# Recognizing a helical face of a Heimdallarchaeum NOG1 domain protein

A surface that mixes charged, polar and oily side chains poses a double problem: a binder must cover the nonpolar patches without stranding polar groups away from water. The NOG1 N-terminal helical domain-containing protein from Heimdallarchaeum presents such a surface, and a 65-residue minibinder meets it with two helices.

Target sequence: MKNKIRRTDSLAYATGSIIESFQTYFEKWNDTVSKLENLGPIIIEKINETLKEKGSLNKLKNGVSKHLSSLGSLFSILDEIYADGHVLMMEIDGLDFPVKTAQEIIKHNKKEQFKTETIRTVVKNLSKTINFFNENGGDTQLIQSSLSSFNEEFKEYKKITNRTRKLLDKLNNELNENHNKAKKYSDRF

Starting binder: DELEEFIEETIESFKEYVELAKEADEDADLDEIFKRFLRLNKDILFIYFGDDPEKLKKFLKRLRR

Modelled complex:
Amino acid sequence: MKNKIRRTDSLAYATGSIIESFQTYFEKWNDTVSKLENLGPIIIEKINETLKEKGSLNKLKNGVSKHLSSLGSLFSILDEIYADGHVLMMEIDGLDFPVKTAQEIIKHNKKEQFKTETIRTVVKNLSKTINFFNENGGDTQLIQSSLSSFNEEFKEYKKITNRTRKLLDKLNNELNENHNKAKKYSDRF
Amino acid sequence: DELEEFIEETIESFKEYVELAKEADEDADLDEIFKRFLRLNKDILFIYFGDDPEKLKKFLKRLRR
Repeated sequence: MKNKIRRTDSLAYATGSIIESFQTYFEKWNDTVSKLENLGPIIIEKINETLKEKGSLNKLKNGVSKHLSSLGSLFSILDEIYADGHVLMMEIDGLDFPVKTAQEIIKHNKKEQFKTETIRTVVKNLSKTINFFNENGGDTQLIQSSLSSFNEEFKEYKKITNRTRKLLDKLNNELNENHNKAKKYSDRF
Repeated sequence: DELEEFIEETIESFKEYVELAKEADEDADLDEIFKRFLRLNKDILFIYFGDDPEKLKKFLKRLRR
């Protein structure tokens, strides 16, 4: 009886501490990724509107430059999130009870991080294409090609982040279930 | 000047791209990674090298180890 209760109390403290860390991670990830997911369509719409209106290339650059800068800031935050997430998921994977979802997240975060670098690349190229035509003029065909690449990669990005969101929600539920079980035993004393 | 900045940035970008691609898939083939990277950059490569295929060839060799 007492050895069971001591083991359960230790598990309650471990999962309680980790749940706070995980909740902070999940909130930070979701806030950052949701902002990225929202900016993609905004950038696409503004470029298409400017091209449809046959607006000046300065109007194109001015219309999207703030949004492109915002993407850059979000990529920097994501670099920190992925590093923190790896450490946290390794800590969760080391818990006394099996939490296979943390290993799935470690692997899936590598795929998301790679797709984020892919998006970072197409954003940089879109910016350079806009600047090239702002300085030189000419046919907008390369801007349209670069925008098409951006749109394709952003669609794939959203598929990957939707999978991550499901995995994070699953881990959240698993951690809370184990914490509630351990807390239930602890509260008896 | 701007070309040299592009070259240095693209080499660094490729190194990061390869590292992350292999972290995502340990069995990733470098030739496939390279082809994907070129596809992602096709428009910007055209801007910087489009009228000089020999210069592009030299850059692509430099981009590969």

Initially, the binder's first helix gathers Tyr17, Leu20, Ala21 and Ala24 around the target's Phe114, while its second sets Leu40, Ile44 and Ile47 farther along the site. Throughout, residues numbered up to 65 are the binder's, and higher numbers are the target's. All structures and outcomes here are computed predictions, none of them confirmed by experiment.

## Asp13 and Tyr23

Aspartate in place of Ser13 and tyrosine in place of Glu23 give a predicted gain, making this candidate the current lead. Serine only grazes the target, whereas aspartate forms a salt bridge with Lys124. Position 23 exchanges its salt bridge with Lys110 for packing against the same lysine, whose long hydrocarbon stem can accommodate an aromatic ring. Either substitution could be responsible.

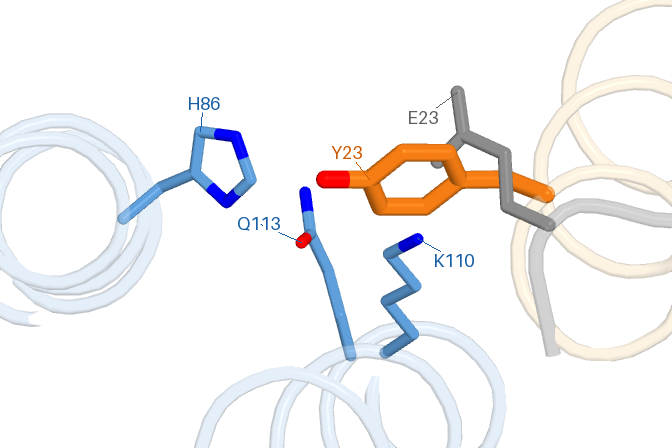
Tyrosine (orange, new) in place of Glu23 (gray, old), with the target's His86, Lys110 and Gln113 in blue. These views use one predicted model apiece and draw its polar contacts as dashes; the text goes by what most predictions agree on, which may be fewer bonds.

## Arg16 and Arg17

With arginine in place of both Glu16 and Tyr17, the candidate ranks about the same, and the lead stands. Arg16 turns a like-charge encounter with Glu117 into a salt bridge, although it approaches the positive Arg120. Arg17 stays against Phe114 and hydrogen-bonds to Thr118. Meanwhile Phe37 and Leu40 lose some packing, which may offset the better charge pairing.

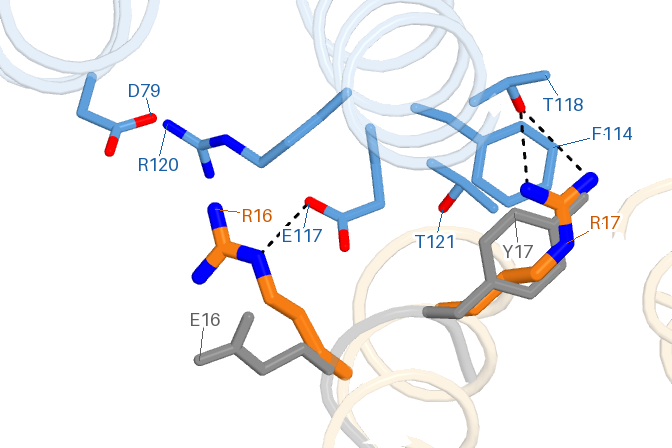
Arginines in place of Glu16 and Tyr17, shown with target residues including Phe114, Glu117, Thr118 and Arg120.

## Asn13 and Asn37

Asparagine in place of both Asp13 and Phe37 is predicted to destabilize the complex greatly. The salt bridge from position 13 to Lys124 becomes a hydrogen bond, and position 37, on the second helix, lets go of Thr121. Both the missing charge and the missing ring are plausible costs.

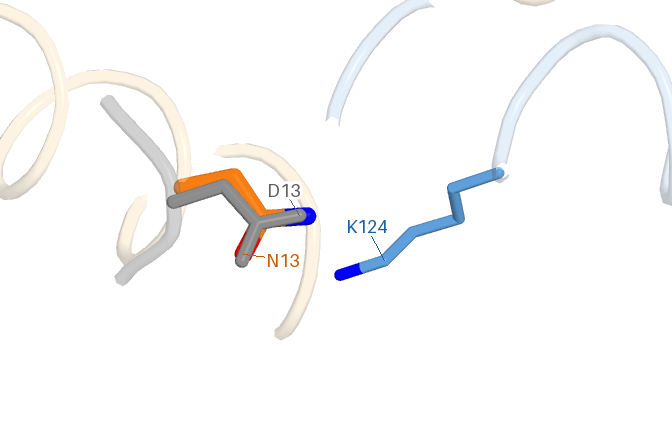
Asparagine in place of Asp13, beside the target's Lys124.

## Glu23 and Tyr40

A large predicted loss follows from glutamate in place of Tyr23 and tyrosine in place of Leu40. The binder cannot be placed reliably, so there are no new contacts to interpret. In the current lead, Leu40 nestles among Thr118, Thr121, Val122 and Glu153, a space that may suit a bulky phenol poorly, though the reversion at 23 could also contribute.

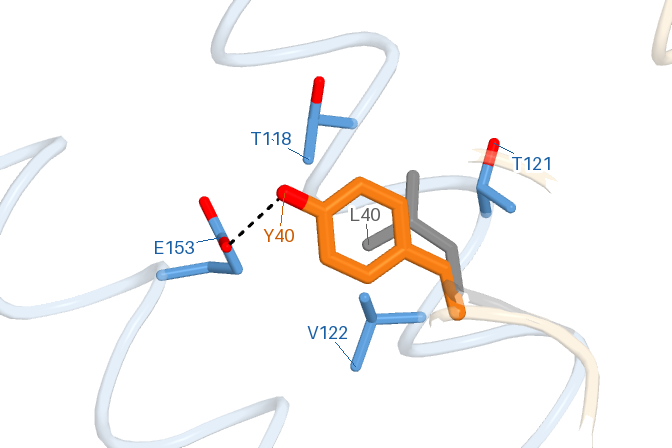
Tyrosine in place of Leu40, with the target's Thr118, Thr121, Val122 and Glu153.

## Ala9 and Met37

The candidate with alanine in place of Glu9 and methionine in place of Phe37 is predicted to bind much more weakly. Alanine forfeits the first-helix glutamate's salt bridges to Lys124 and Lys128. Methionine, though nonpolar, makes no lasting contact where phenylalanine rests on Thr121, suggesting that shape matters here as well as oiliness.

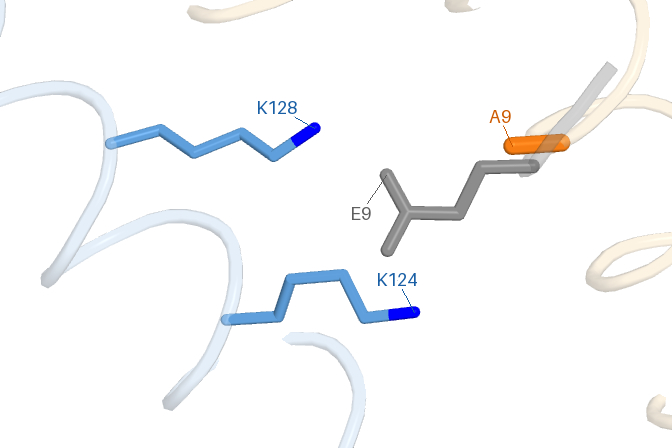
Alanine in place of Glu9, with the target's Lys124 and Lys128.

## Asn13 and Val47

Asparagine in place of Asp13, combined with valine in place of Ile47, ranks far worse. The neutral amide scarcely reaches Lys124, and Glu9 loses its bridge to that lysine too. Valine keeps Phe132 but gives up Thr129 and Leu142. This repeated setback with Asn13 suggests that the negative charge matters, although neither candidate isolates it.

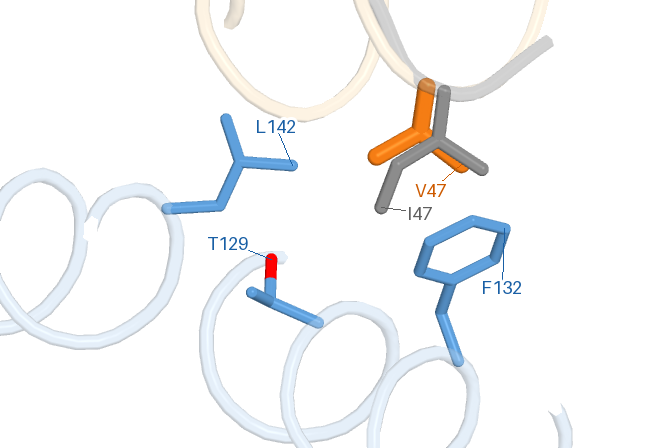
Valine in place of Ile47, with the target's Thr129, Phe132 and Leu142.

## Tyr20, Trp21 and Val40

Tyrosine in place of Leu20, tryptophan in place of Ala21 and valine in place of Leu40 together bring a steep predicted loss. The larger rings find no new partners: Tyr20 retains Glu117 but leaves Gln113 and Phe114, while Trp21 meets Phe114 as alanine already does. Val40 holds only Thr121, and is probably too short to fill leucine's space.

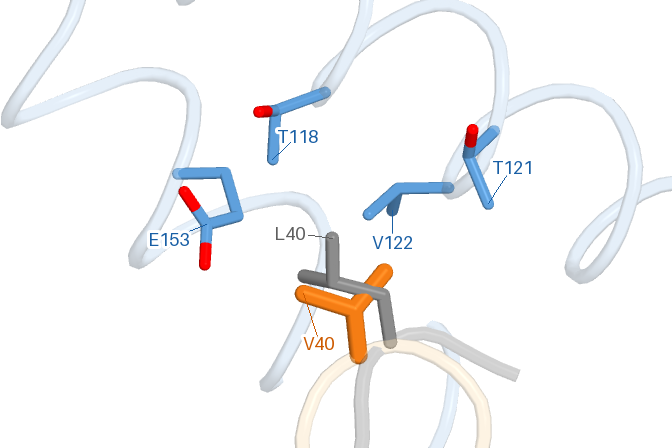
Valine in place of Leu40, with the target's Thr118, Thr121, Val122 and Glu153.

## Glu37 and Ala40

With glutamate in place of Phe37 and alanine in place of Leu40, binding is predicted to be far weaker. No trustworthy arrangement of the complex emerges. Both original side chains cover Thr121 in the current lead, so adding a charge and removing bulk may dismantle a shared nonpolar patch.

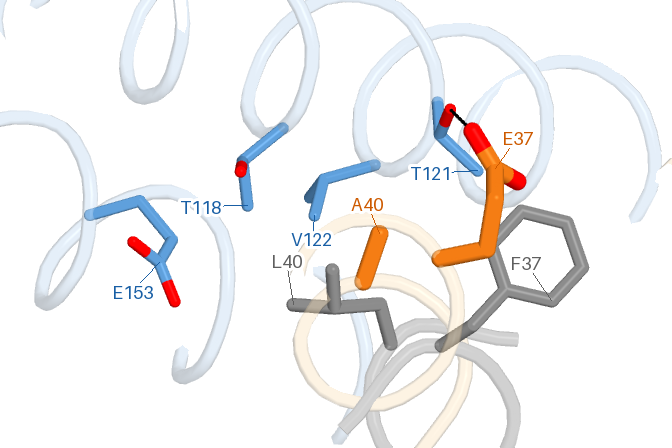
Glutamate in place of Phe37 and alanine in place of Leu40, with the target's Thr118, Thr121, Val122 and Glu153.

## His17, Trp23 and Phe40

A candidate carrying histidine in place of Tyr17, tryptophan in place of Tyr23 and phenylalanine in place of Leu40 ranks worse. His17 leaves Thr118 but hydrogen-bonds to Glu117, and Trp23 adds contact with Gln113. Phe40 keeps Thr118 and Val122 while losing Thr121 and Glu153, and Phe37 also slips off Thr121. The poorer fit there may outweigh the additions.

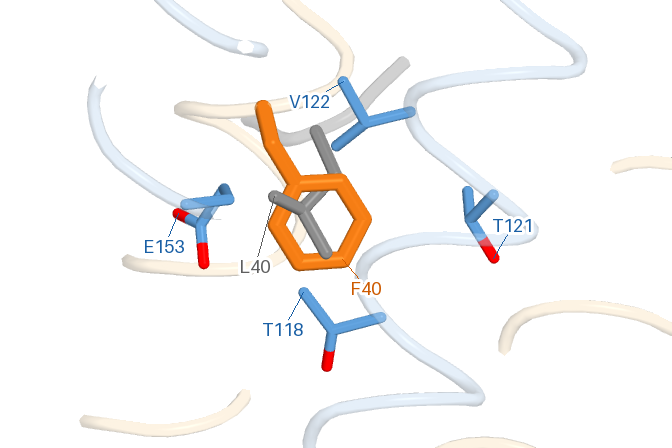
Phenylalanine in place of Leu40, with the target's Thr118, Thr121, Val122 and Glu153.

## Gln6 and Gln47

Glutamine in place of both Phe6 and Ile47 is predicted to destabilize the complex severely. Position 6 only brushes Lys128 before and after, so its contacts explain little. Gln47 retains Phe132 but loses Thr129 and Leu142. A polar amide may be costly to dehydrate beside that ring, and removing Phe6 might disturb the binder's own fold.

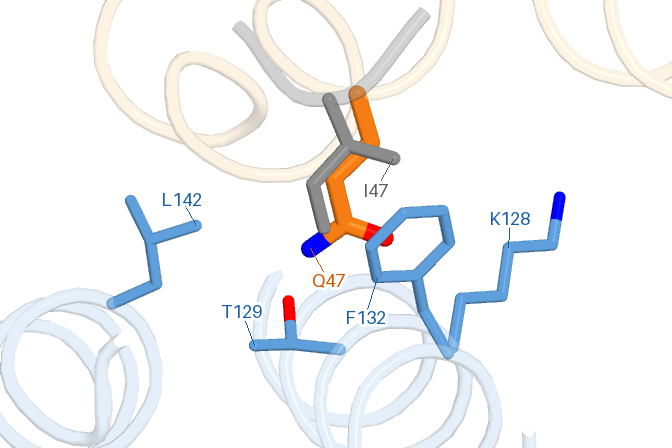
Glutamine in place of Ile47, with the target's Lys128, Thr129, Phe132 and Leu142.

## Ile20 and Ala47

With isoleucine in place of Leu20 and alanine in place of Ile47, the candidate is predicted to bind more tightly and becomes the current lead. Ile20 preserves packing against Phe114 and Glu117. Ala47 keeps Phe132 and trades Thr129 and Leu142 for Phe133. Elsewhere, Tyr48 reaches Phe132 and Asp13 gains a bridge to Lys128.

A methyl group may let the helix settle closer to the aromatic patch, although Ile20 could share the credit. The result also suggests that lost contact with Thr129 and Leu142 does not by itself explain the Val47 and Gln47 candidates.

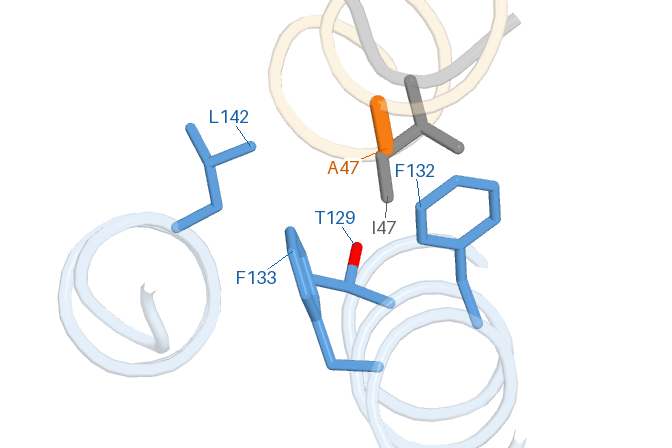
Alanine in place of Ile47, with the target's Thr129, Phe132, Phe133 and Leu142.

## Phe17 and Ala44

Phenylalanine in place of Tyr17 and alanine in place of Ile44 leave predicted binding essentially unchanged, and the pair is not kept. Phe17 extends its packing from Phe114 to Glu117 and Thr118. Ala44 stays against Asn125 and adds a backbone hydrogen bond to Thr129, while Tyr48 takes over its contact with Lys128. These exchanges appear to balance.

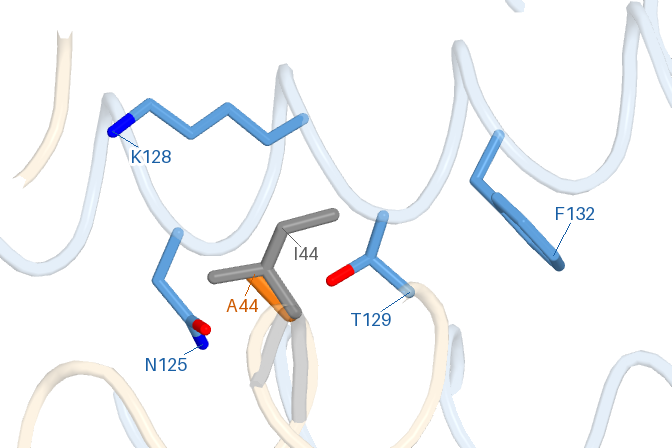
Alanine in place of Ile44, with the target's Asn125, Lys128, Thr129 and Phe132.

## Glu17 and Met44

Glutamate in place of Tyr17, together with methionine in place of Ile44, ranks much worse. The modelled complex is too uncertain to supply contacts. A carboxylate at 17 would plausibly be ill suited to Phe114 and repelled by Glu117, but an effect of methionine near Asn125 and Lys128 cannot be excluded.

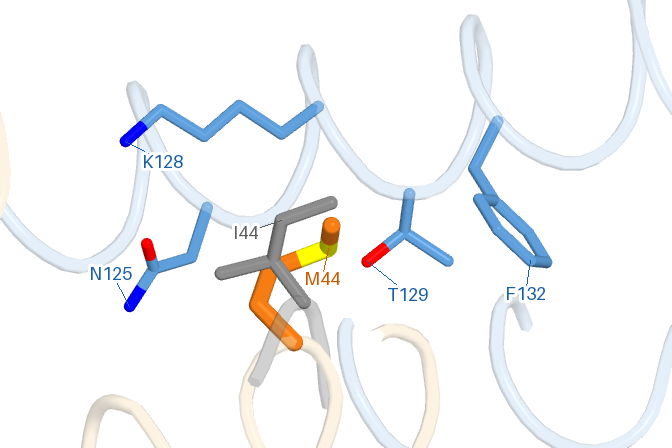
Methionine in place of Ile44, with the target's Asn125, Lys128, Thr129 and Phe132.

## Arg16, Phe17 and Glu24

Arginine in place of Glu16, phenylalanine in place of Tyr17 and glutamate in place of Ala24 are predicted to stabilize the complex, and all pass into the current lead. Arg16 replaces an unfavorable approach to Glu117 with salt bridges to it and Asp79, despite the nearby Arg120. Phe17 maintains contact with Phe114. Glu24 keeps Lys110 and Phe114 and adds packing against Lys111, in positive surroundings that should suit an acid even without a salt bridge. Arg16 and Phe17 each appear earlier without a net gain, but with different partners, so the credit cannot be assigned.

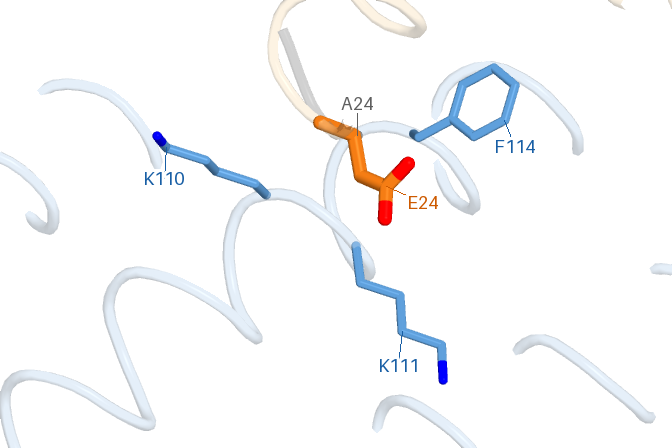
Glutamate in place of Ala24, with the target's Lys110, Lys111 and Phe114.

## Leu6, Arg24 and Asp41

Leucine in place of Phe6, arginine in place of Glu24 and aspartate in place of Asn41 produce a large predicted loss. Their own contacts hardly explain it: positions 6 and 24 keep their partners, and 41 remains marginal near Asn125. Repulsion between Arg24 and the target's Lys110 and Lys111 is one possibility. Elsewhere, Glu9 loses its bridge to Lys124, Leu40 its contact with Glu153, and Lys42 its hydrogen bond to Ser145.

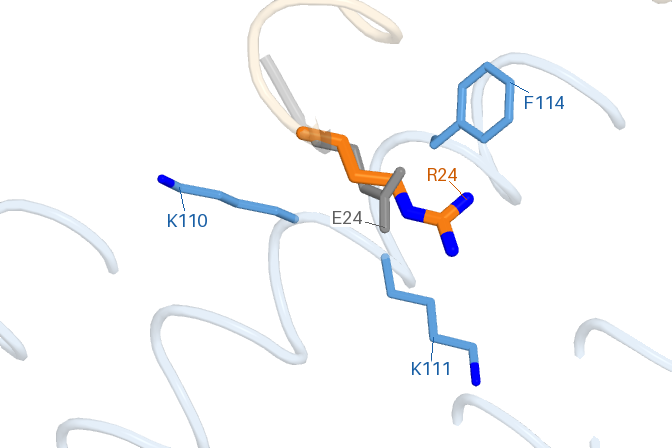
Arginine in place of Glu24, with the target's Lys110, Lys111 and Phe114.

## The resulting binder

The best design carries Asp13, Arg16, Phe17, Ile20, Tyr23, Glu24 and Ala47. It ranks far better than the starting binder, and its interface is predicted with confidence.

Final sequence: DELEEFIEETIEDFKRFVEIAKYEDEDADLDEIFKRFLRLNKDILFAYFGDDPEKLKKFLKRLRR

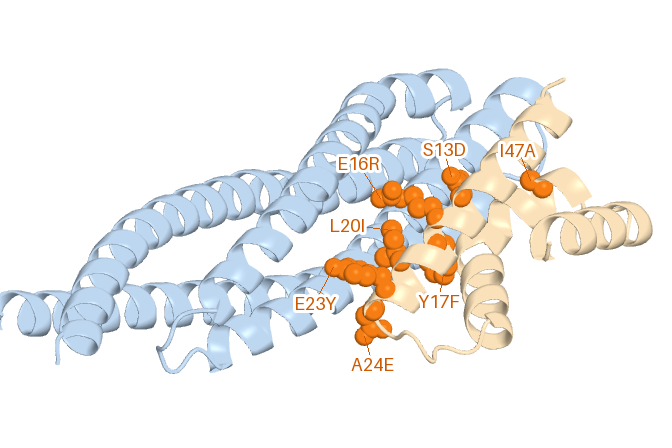
The final complex, with the target pale blue, the binder pale orange and the side chains that differ from the start as orange spheres.

## What this target wants

Because substitutions always arrive in groups, preferences at single positions remain inferences. On the first helix, the predictions favor locally matched charges: acids at 9 and 13 facing Lys124 and Lys128, arginine at 16 facing Asp79 and Glu117, and glutamate at 24 beside Lys110 and Lys111. They also favor phenylalanine at 17 and compact nonpolar residues at 20 and 21 around Phe114, with tyrosine at 23 against Lys110.

On the second helix, they favor retaining Phe37 and Leu40 over Thr121, since every candidate altering either ranks worse. Alanine suits position 47 beside Phe132 and Phe133, and position 44 appears to accept isoleucine or alanine. Lys42 and Asp43, never varied, supply hydrogen bonds around Ser145.

The predictions discourage neutralizing 9 or 13, resizing Leu40, placing polar groups at 37 or 47, and introducing an acid at 17 or a base at 24.